# Designing a nanobody against a Bacteroidota amidase

The target is a permuted papain-like amidase of the YaeF/YiiX C92 family, from an unclassified Bacteroidota bacterium. The sequence may represent just one domain.

Target sequence: MKQVLFLFMLMTIINNIVAKAQNSIVKIDSFKLQNGDLLFQDLDCGLFCDAIEEVTNGINGAKLSHVGIVLIINDSIFLIEAISKGVSITSFHDFINRSFDADGNPKVFVGRLKDEYQHLIPFAMKEAISIIGKPYDEDFDINNDAYYCSEIVYTAFFRANNNQVFFELQPMTYISPNTGKTYEIWTDYFKKLKIPIPEGKPGINPGGISRSCYLNIYYPYGKPLGLKK

The site spans loops and helices. It includes an acidic cluster (D42, D44, D50, E53), hydrophobic side chains such as L43, L47, F48 and I83, and a loop running from R98 to A102.

The binder is a 120-residue nanobody, numbered sequentially rather than by an antibody scheme.

Starting nanobody: QVQLQESGGGLVQPGGSLRLSCAASGSIFSFSAMGWYRQTPGNQRELVATINRRGGTKYADSLKGRFTISRENAENTVYLQMNSLKPEDTAIYYCKYRIMYPNLRVEDYWGQGTQVTVSS

Folding the sequences together gives this model.
């Protein structure tokens, strides 16, 4: 009964997402996405995104502030991602239309597991689906039952890999490399949460994941800022 | 807490030009985008143009080539240059200021609106 109710609720959510996708047009080339593909995104979300991007370079210098996992249902493309309402399923159209490069193309590129690791994908997708509905991790704490964008990716593949690290954690920093001081936007953020800034605590961000040796990178859309050859 | 001061509206002849201005002030300095929307009586606000902190722009398809959005970083001010104005451009033009958080929560702040009237 609970499993049937959960599946019905999930199908209702997916149907609403598909209906939204049909109301807008996104120019997409012939690149075929697969389950478990990672969409790395440059959100242009102002000072918060600037701070995230400045402390960790993405592959080839890309400025990345967000990531989602591709979920394909009946040939429709969705993203599992962590947003303000929690771990959610978002239509491809709504995900990719958040920010654009100078040519008007979405600032998104694709990370795909190399062939020797693709056996993890069915297990990682099961794990990522299992956390849909969990709250957003405002504390950026890898050890709670809440998730930020890159934490979904970390957790899904950790669990899929027999609870062994796949994408590595790093000590996180909220200090500007240019000034040597904590970004004011982060000081205000953690003050409002009434917790100390978790400087040096383990975490993971989109830039770090994009540099993983386990991924092939494809550029079928536009280009995040900073991307070099 | 964000306050928006709009100016530059008014009455203009068809084919004429106007330059709208929107200056943002307040305790929040983390905008992700600013832009212009317009509204005619009985209709929803519709996008005119947006600009982000890095200078990236987006325009309504119907306005290509006639309207240009730009900004002045030092003043948190955005401008809308409107050329070749037509009677159908008559509307109240609203400035919008968007704050986006890392979790994609958005907070939108709106100006009071400035009337643009293109005479018949």
């Amino acid at each position: 009964m609970k499993q049937v109710l959960f599946l019905f609720m999930l199908m209702t959510i997916i149907n609403n997402i598909v209906a939204k996708a049909q109301n807008s047009i996104v120019k997409i080339d012939s690149f075929k996405l697969q389950n478990g593909d990672l969409l790395f995104q440059d959100l242009d979300c102002g000072l918060f995104c600037d701070a995230i991007e400045e402390v960790t370079n993405g592959i080839n210098g890309a400025k990345l502030s967000h990531v989602g996992i591709v979920l394909i249902i009946n040939d429709s493309i969705f993203l599992i991602e962590a947003i303000s309402k929690g771990v959610s399923i978002t239509s491809f159209h709504d995900f990719i239309n958040r920010s654009f490069d100078a040519d008007g193309n979405p600032k998104v590129f694709v990370g795909r597991l190399k062939d020797e690791y693709q056996h993890l994908i069915p297990f990682a997708m099961k794990e990522a689906i299992s956390i849909i509905g969990k709250p957003y991790d405002e504390d950026f704490d890898i050890n709670n039952d809440a998730y930020y964008c890159s934490e979904i990716v970390y957790t899904a593949f950790f669990r899929a890999n027999n609870n062994q690290v796949f994408f590595e954690l790093q000590p996180m920093t909220y200090i500007s490399p240019n000034t040597g001081k904590t970004y004011e936007i982060w000081t205000d953020y953690f003050k409002k949460l009434k917790i100390p800034i978790p400087e040096g605590k383990p975490g993971i961000n989109p830039g770090g994941i994009s540099r993983s040796c386990y991924l092939n990178i494809y550029y079928p859309y536009g280009k995040p800022l900073g991307l070099k050859k | 807490q964000v306050q928006l001061q709009e100016s530059g509206g008014g009455l203009v002849q068809p084919g004429g030009s106007l330059r709208l201005s929107c200056a943002a002030s307040g305790s929040i300095f983390s905008f992700s985008a600013m832009g212009w929307y317009r509204q005619t009586p009985g209709n929803q606000r519709e996008l005119v143009a947006t600009i982000n902190r890095r200078g990236g722009t987006k325009y309504a398809d119907s306005l290509k080539g006639r309207f240009t959005i730009s900004r002045e970083n030092a003043e948190n001010t955005v401008y809308l240059q409107m050329n070749s104005l037509k009677p159908e451009d008559t509307a109240i033009y609203y400035c919008k200021y968007r704050i986006m958080y890392p979790n994609l929560r958005v907070e939108d702040y709106w100006g009071q609106g400035t009337q643009v009237t293109v005479s018949s």

All structures and effects on binding here are computational predictions, not measurements. Substitutions always refer to the nanobody, and each mutant is built on and compared with the incumbent, the best design so far.

## N52F

N52F leaves predicted affinity about the same. In CDR2, the asparagine hydrogen-bonds to target D44, while the phenylalanine gives up that bond and rests against target F100. The gain and loss may cancel, and the starting design remains the incumbent.

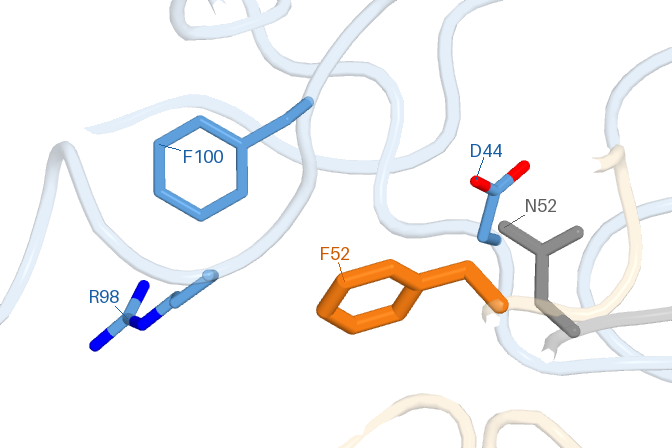
N52F near target D44, R98 and F100, with the old side chain in gray, the new one in orange and target residues in blue. Only one of the repeated predictions is pictured each time, with dashes for its possible hydrogen bonds; the text counts only contacts that most of the models share.

## N52D + N103Q

Computed binding goes down with N52D + N103Q. Aspartate at 52 loses touch with target D44, plausibly through charge repulsion. In CDR3, glutamine at 103 keeps the backbone hydrogen bond to target S84. The lost contacts point toward 52, but either substitution could contribute.

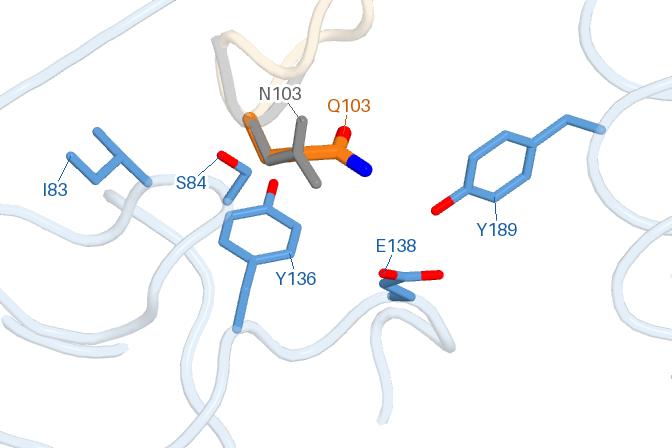
N103Q with target I83, S84 and Y136.

## S30I + R54S + M100Q + N103H

This mutant is expected to hurt badly. The model cannot place it reliably, so only the old contacts offer clues. Nanobody R54 forms salt bridges with the target's acidic cluster, which serine cannot do, and nanobody M100 lies against target C45. No single substitution can be blamed.

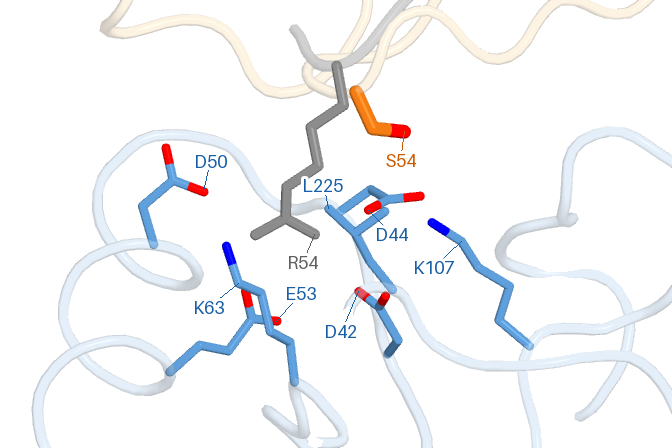
R54S, laid onto the incumbent's pose, near target D42, D44, D50 and E53.

## R54D + M100V + N103H + L104N

Predicted affinity is far lower here too, again without a trustworthy binding mode. R54D would put a negative charge among the target's acids. L104N makes polar a side chain that sits against target L43, H66, I83 and R98. Both are plausible liabilities.

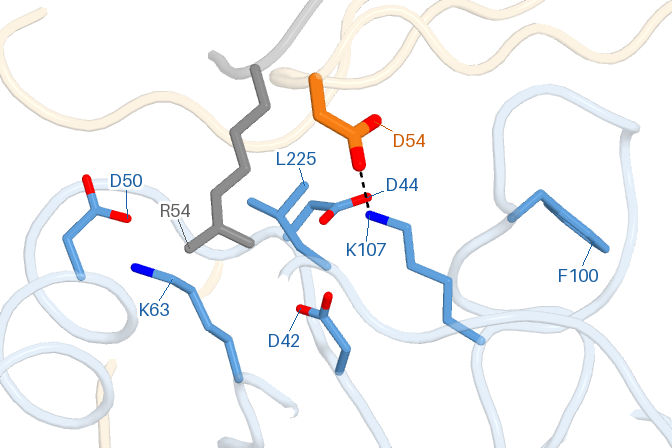
R54D with target D42, D44, D50 and K107.

## S30R + R53A + R54G + N103S

Computed binding holds roughly steady for this combination. Positions 30 and 54 lose their regular contacts, and alanine at 53 only grazes target G46. However, the nanobody shifts, bringing its Y101 against target Y189 and its P102 against target F140. These new contacts may compensate, so R54 is not essential in every pose. The incumbent stays.

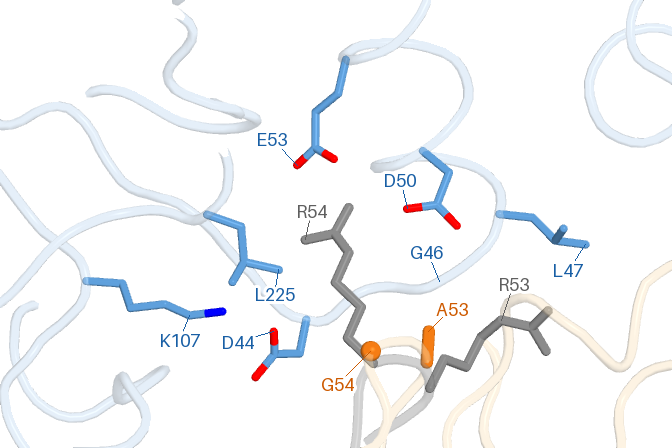
R54G and R53A near target D44, G46, L47, D50 and E53.

## S30N

S30N is computed to be favorable. The CDR1 serine touches target L47, and the larger asparagine keeps that contact while also reaching target I185. The extra reach probably explains the gain, and this mutant becomes the incumbent.

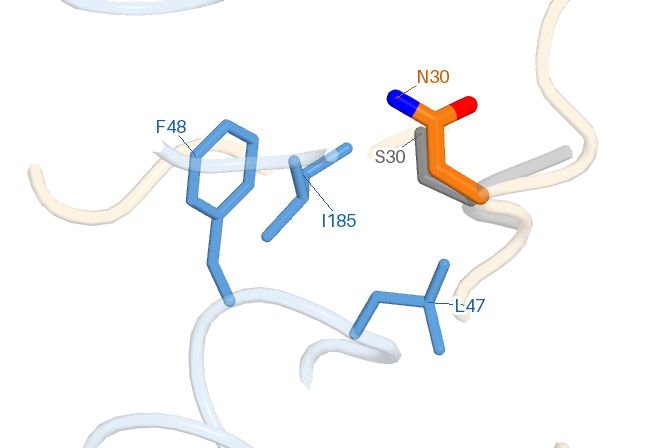
S30N with target L47, F48 and I185.

## N103E

N103E is expected to hurt. Glutamate keeps the backbone bond to target S84 and the packing against S84 and Y136, so the contacts do not explain the decline. An unpaired charge at the interface is one possible cost.

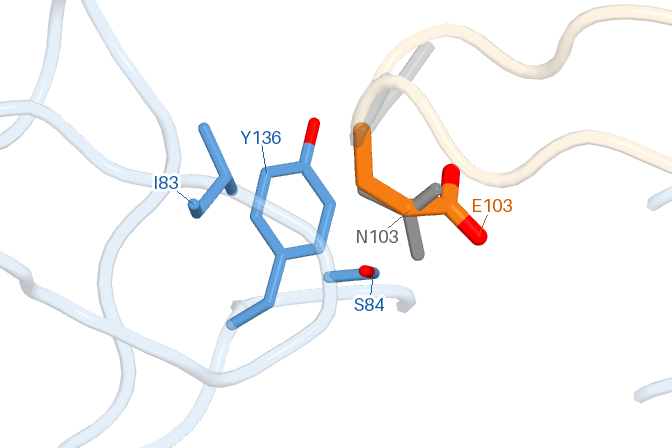
N103E with target I83, S84 and Y136.

## L104S

With L104S, predicted affinity is lower. Leucine fits among target L43, H66, I83 and R98, whereas serine reaches only I83. Nanobody N30 also slips off target L47. A small polar side chain likely leaves this pocket underfilled.

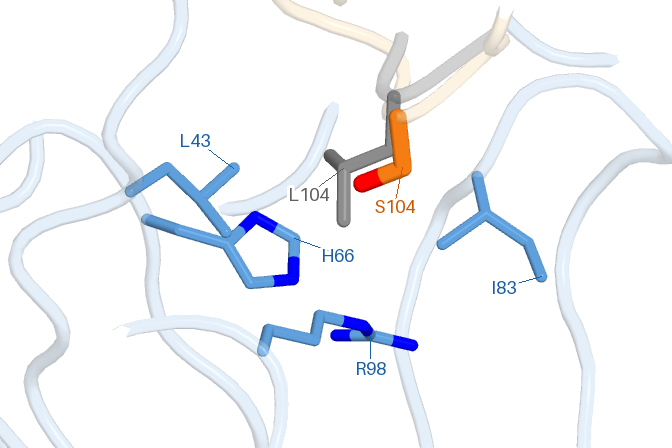
L104S with target L43, H66, I83 and R98.

## R53L + R54Y + Y101L + L104W

This set is computed to be strongly unfavorable, and no dependable pose emerges. It removes the positive charges at 53 and 54, replaces the tyrosine that leans on target F48, and asks the leucine pocket to accept tryptophan. Lost attraction and crowding could both play a part.

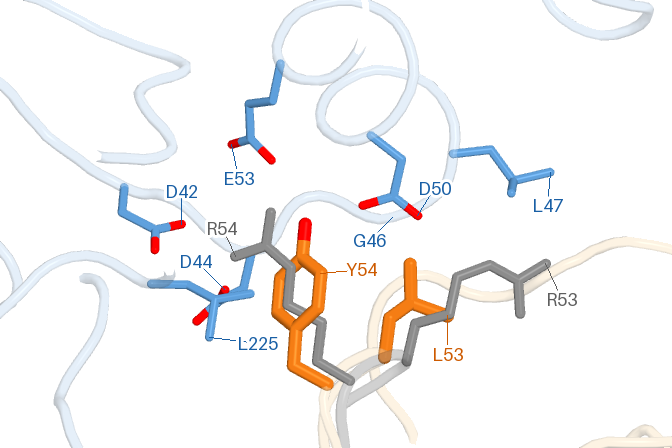
R54Y and R53L, laid onto the incumbent's pose, near target D44, L47, D50 and E53.

## N52F + T57V

Computed binding goes up with N52F + T57V. The phenylalanine trades the bond to target D44 for packing along target R98, S99 and F100. Threonine at 57 has no stable partner, but valine makes a backbone hydrogen bond with target D101. Some contacts with target L47 and D42 are lost.

Because the new bond uses the main chain, valine presumably acts by positioning CDR2. N52F alone was neutral before S30N was added, so the gain may depend on the combination. Both substitutions join the incumbent.

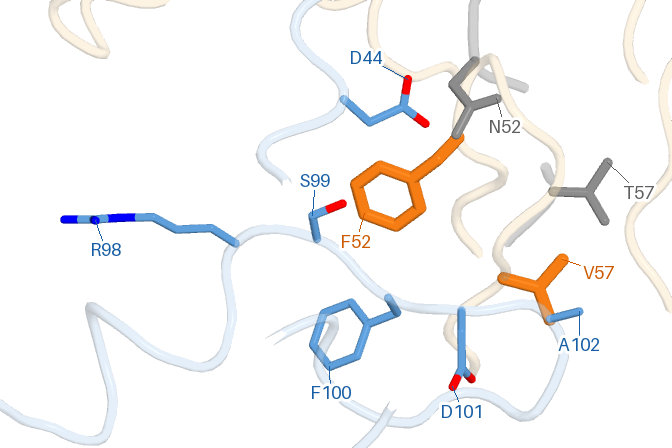
N52F and T57V along target R98, S99, F100 and D101.

## F29N

F29N makes little difference to predicted affinity. The CDR1 phenylalanine only brushes target L47 and I185, and asparagine makes no lasting contact, though nanobody N30 returns to L47. There seems to be little to lose here, and the incumbent stands.

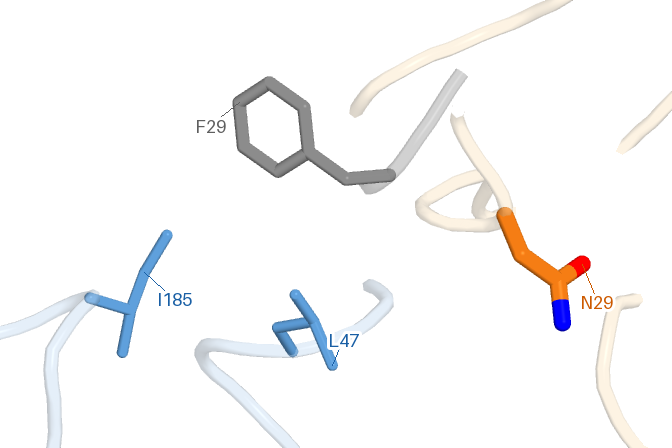
F29N near target L47 and I185.

## F29N + G55F

F29N + G55F is computed to be unfavorable. Since F29N alone is neutral, suspicion falls on G55F. Glycine sits lightly beside target A102, while the new ring only skims target D44, F100, D101 and K107. Nanobody F52 loses its packing along target R98 to F100, suggesting that the added bulk displaces CDR2.

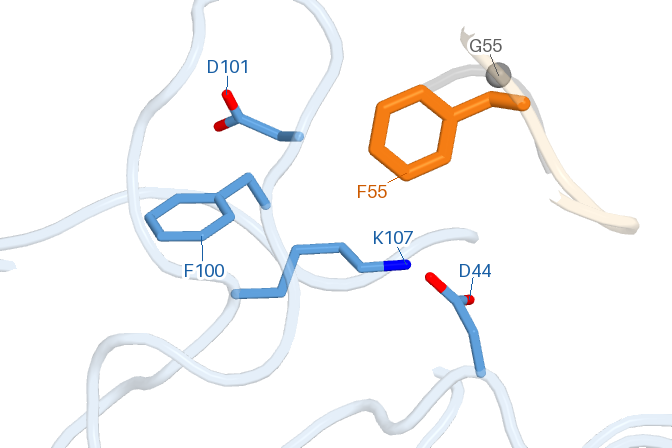
G55F with target D44, F100, D101 and K107.

## R54Y + G55S

Predicted affinity falls with R54Y + G55S. Tyrosine hydrogen-bonds to target D50 and still touches L225, but it cannot replace arginine's salt bridges to D50 and E53. Serine at 55 grazes target A102 just as glycine does. The lost charge is the likelier cause, although it is not isolated.

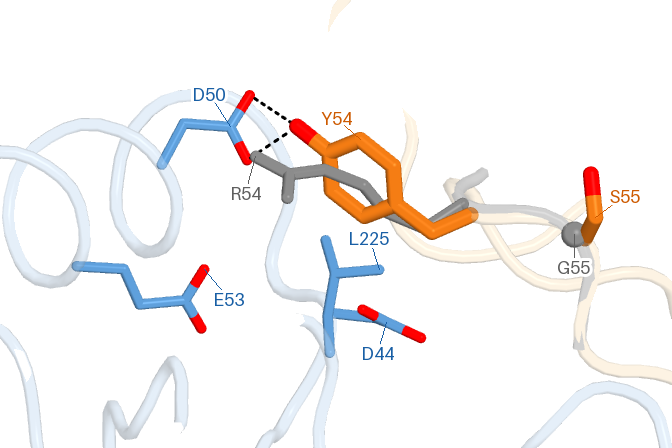
R54Y and G55S with target D44, D50, E53 and L225.

## F31N + F52Y + G56M + V57L

These substitutions are expected to hurt. Tyrosine at 52 loses the packing along target R98 to F100, and leucine at 57 loses the backbone bond to target D101. Position 31 stays marginal. Methionine at 56 gains target F100, apparently too little to offset the loosened hold on this loop.

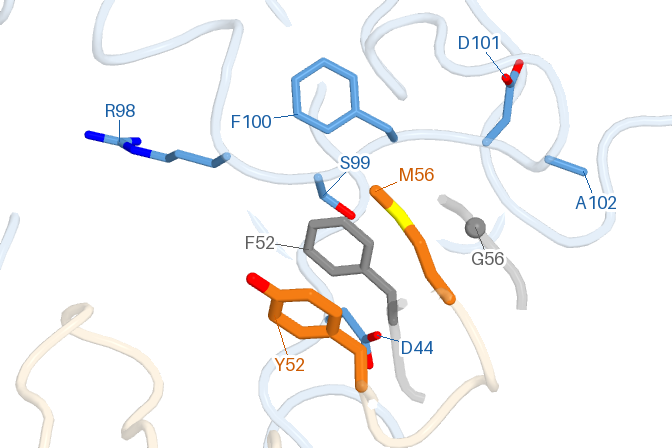
F52Y and G56M near target D44, R98, F100 and D101.

## F29N + F31L + R98Q + P102I

Predicted affinity is higher with this combination. The clearest change is at 102 in CDR3, where proline touches target F48 but isoleucine reaches F48, I52 and F140. A branched hydrocarbon suits that greasy patch.

Nanobody positions 29 and 31 remain peripheral, and its position 98 has no steady contact before or after. Elsewhere, nanobody S32 trades target C45 for a hydrogen bond to the D44 backbone, and R54 regains its salt bridge to target D42. P102I is a plausible contributor but is never tested alone. All four substitutions carry forward.

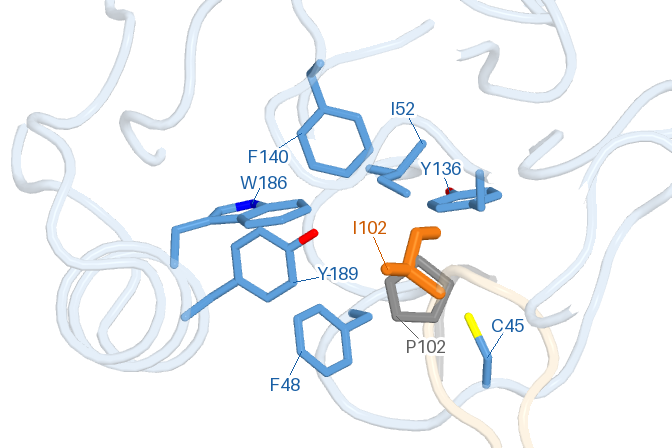
P102I with target F48, I52 and F140.

## G56E + L104F

Computed binding drops sharply with G56E + L104F. Glycine at 56 only brushes the target, while glutamate pairs with target K107 but also sits close to the negative D44. Backbone bonds from nanobody R54 to target D44 and from V57 to target D101 disappear. Phenylalanine at 104 keeps most of leucine's partners but loses target R98. Repulsion, poor fit or both may be responsible.

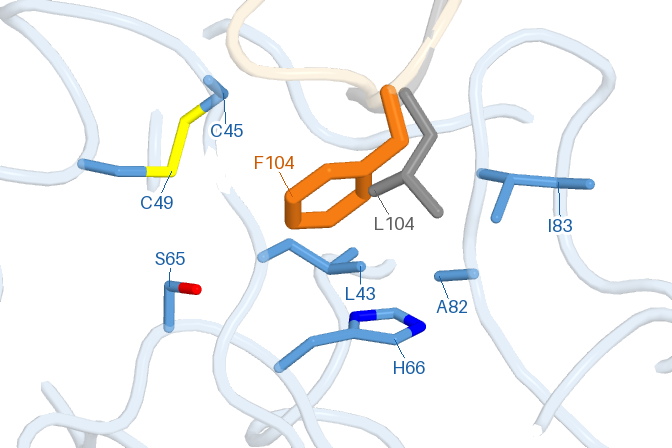
L104F with target L43, H66 and I83.

## The resulting design

The best design carries F29N + S30N + F31L + N52F + T57V + R98Q + P102I. Its interface is confidently modelled, and its predicted affinity is far higher than the starting nanobody's.

Final nanobody: QVQLQESGGGLVQPGGSLRLSCAASGSINNLSAMGWYRQTPGNQRELVATIFRRGGVKYADSLKGRFTISRENAENTVYLQMNSLKPEDTAIYYCKYQIMYINLRVEDYWGQGTQVTVSS

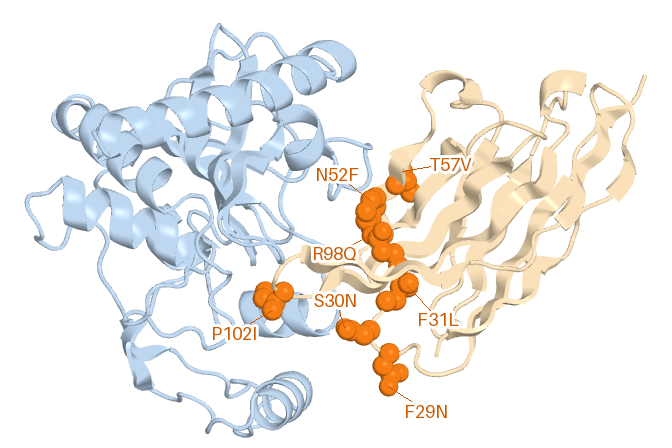
The final complex, with the target in pale blue, the nanobody in pale orange and side chains that differ from the start as orange spheres.

## What this target wants

In CDR3, the predictions favor hydrophobic side chains of moderate size: leucine at 104 against target L43, H66 and I83, and isoleucine at 102 against target F48, I52 and F140. Between them, asparagine at 103 holds a backbone bond to target S84.

In CDR2, they favor arginine at 54 facing the acidic cluster, at least in this pose, with R53 also pairing with target D50. Phenylalanine at 52 and valine at 57 together engage the target's R98 to D101 loop. In CDR1, asparagine at 30 suits target L47, while 29 appears tolerant.

The predictions argue against serine at 104, glutamate at 103 and a bulky ring at 55. On evidence from combined mutants only, they also discourage aromatics at 104 and acidic side chains at 52, 54 or 56, close to the target's own negative charges.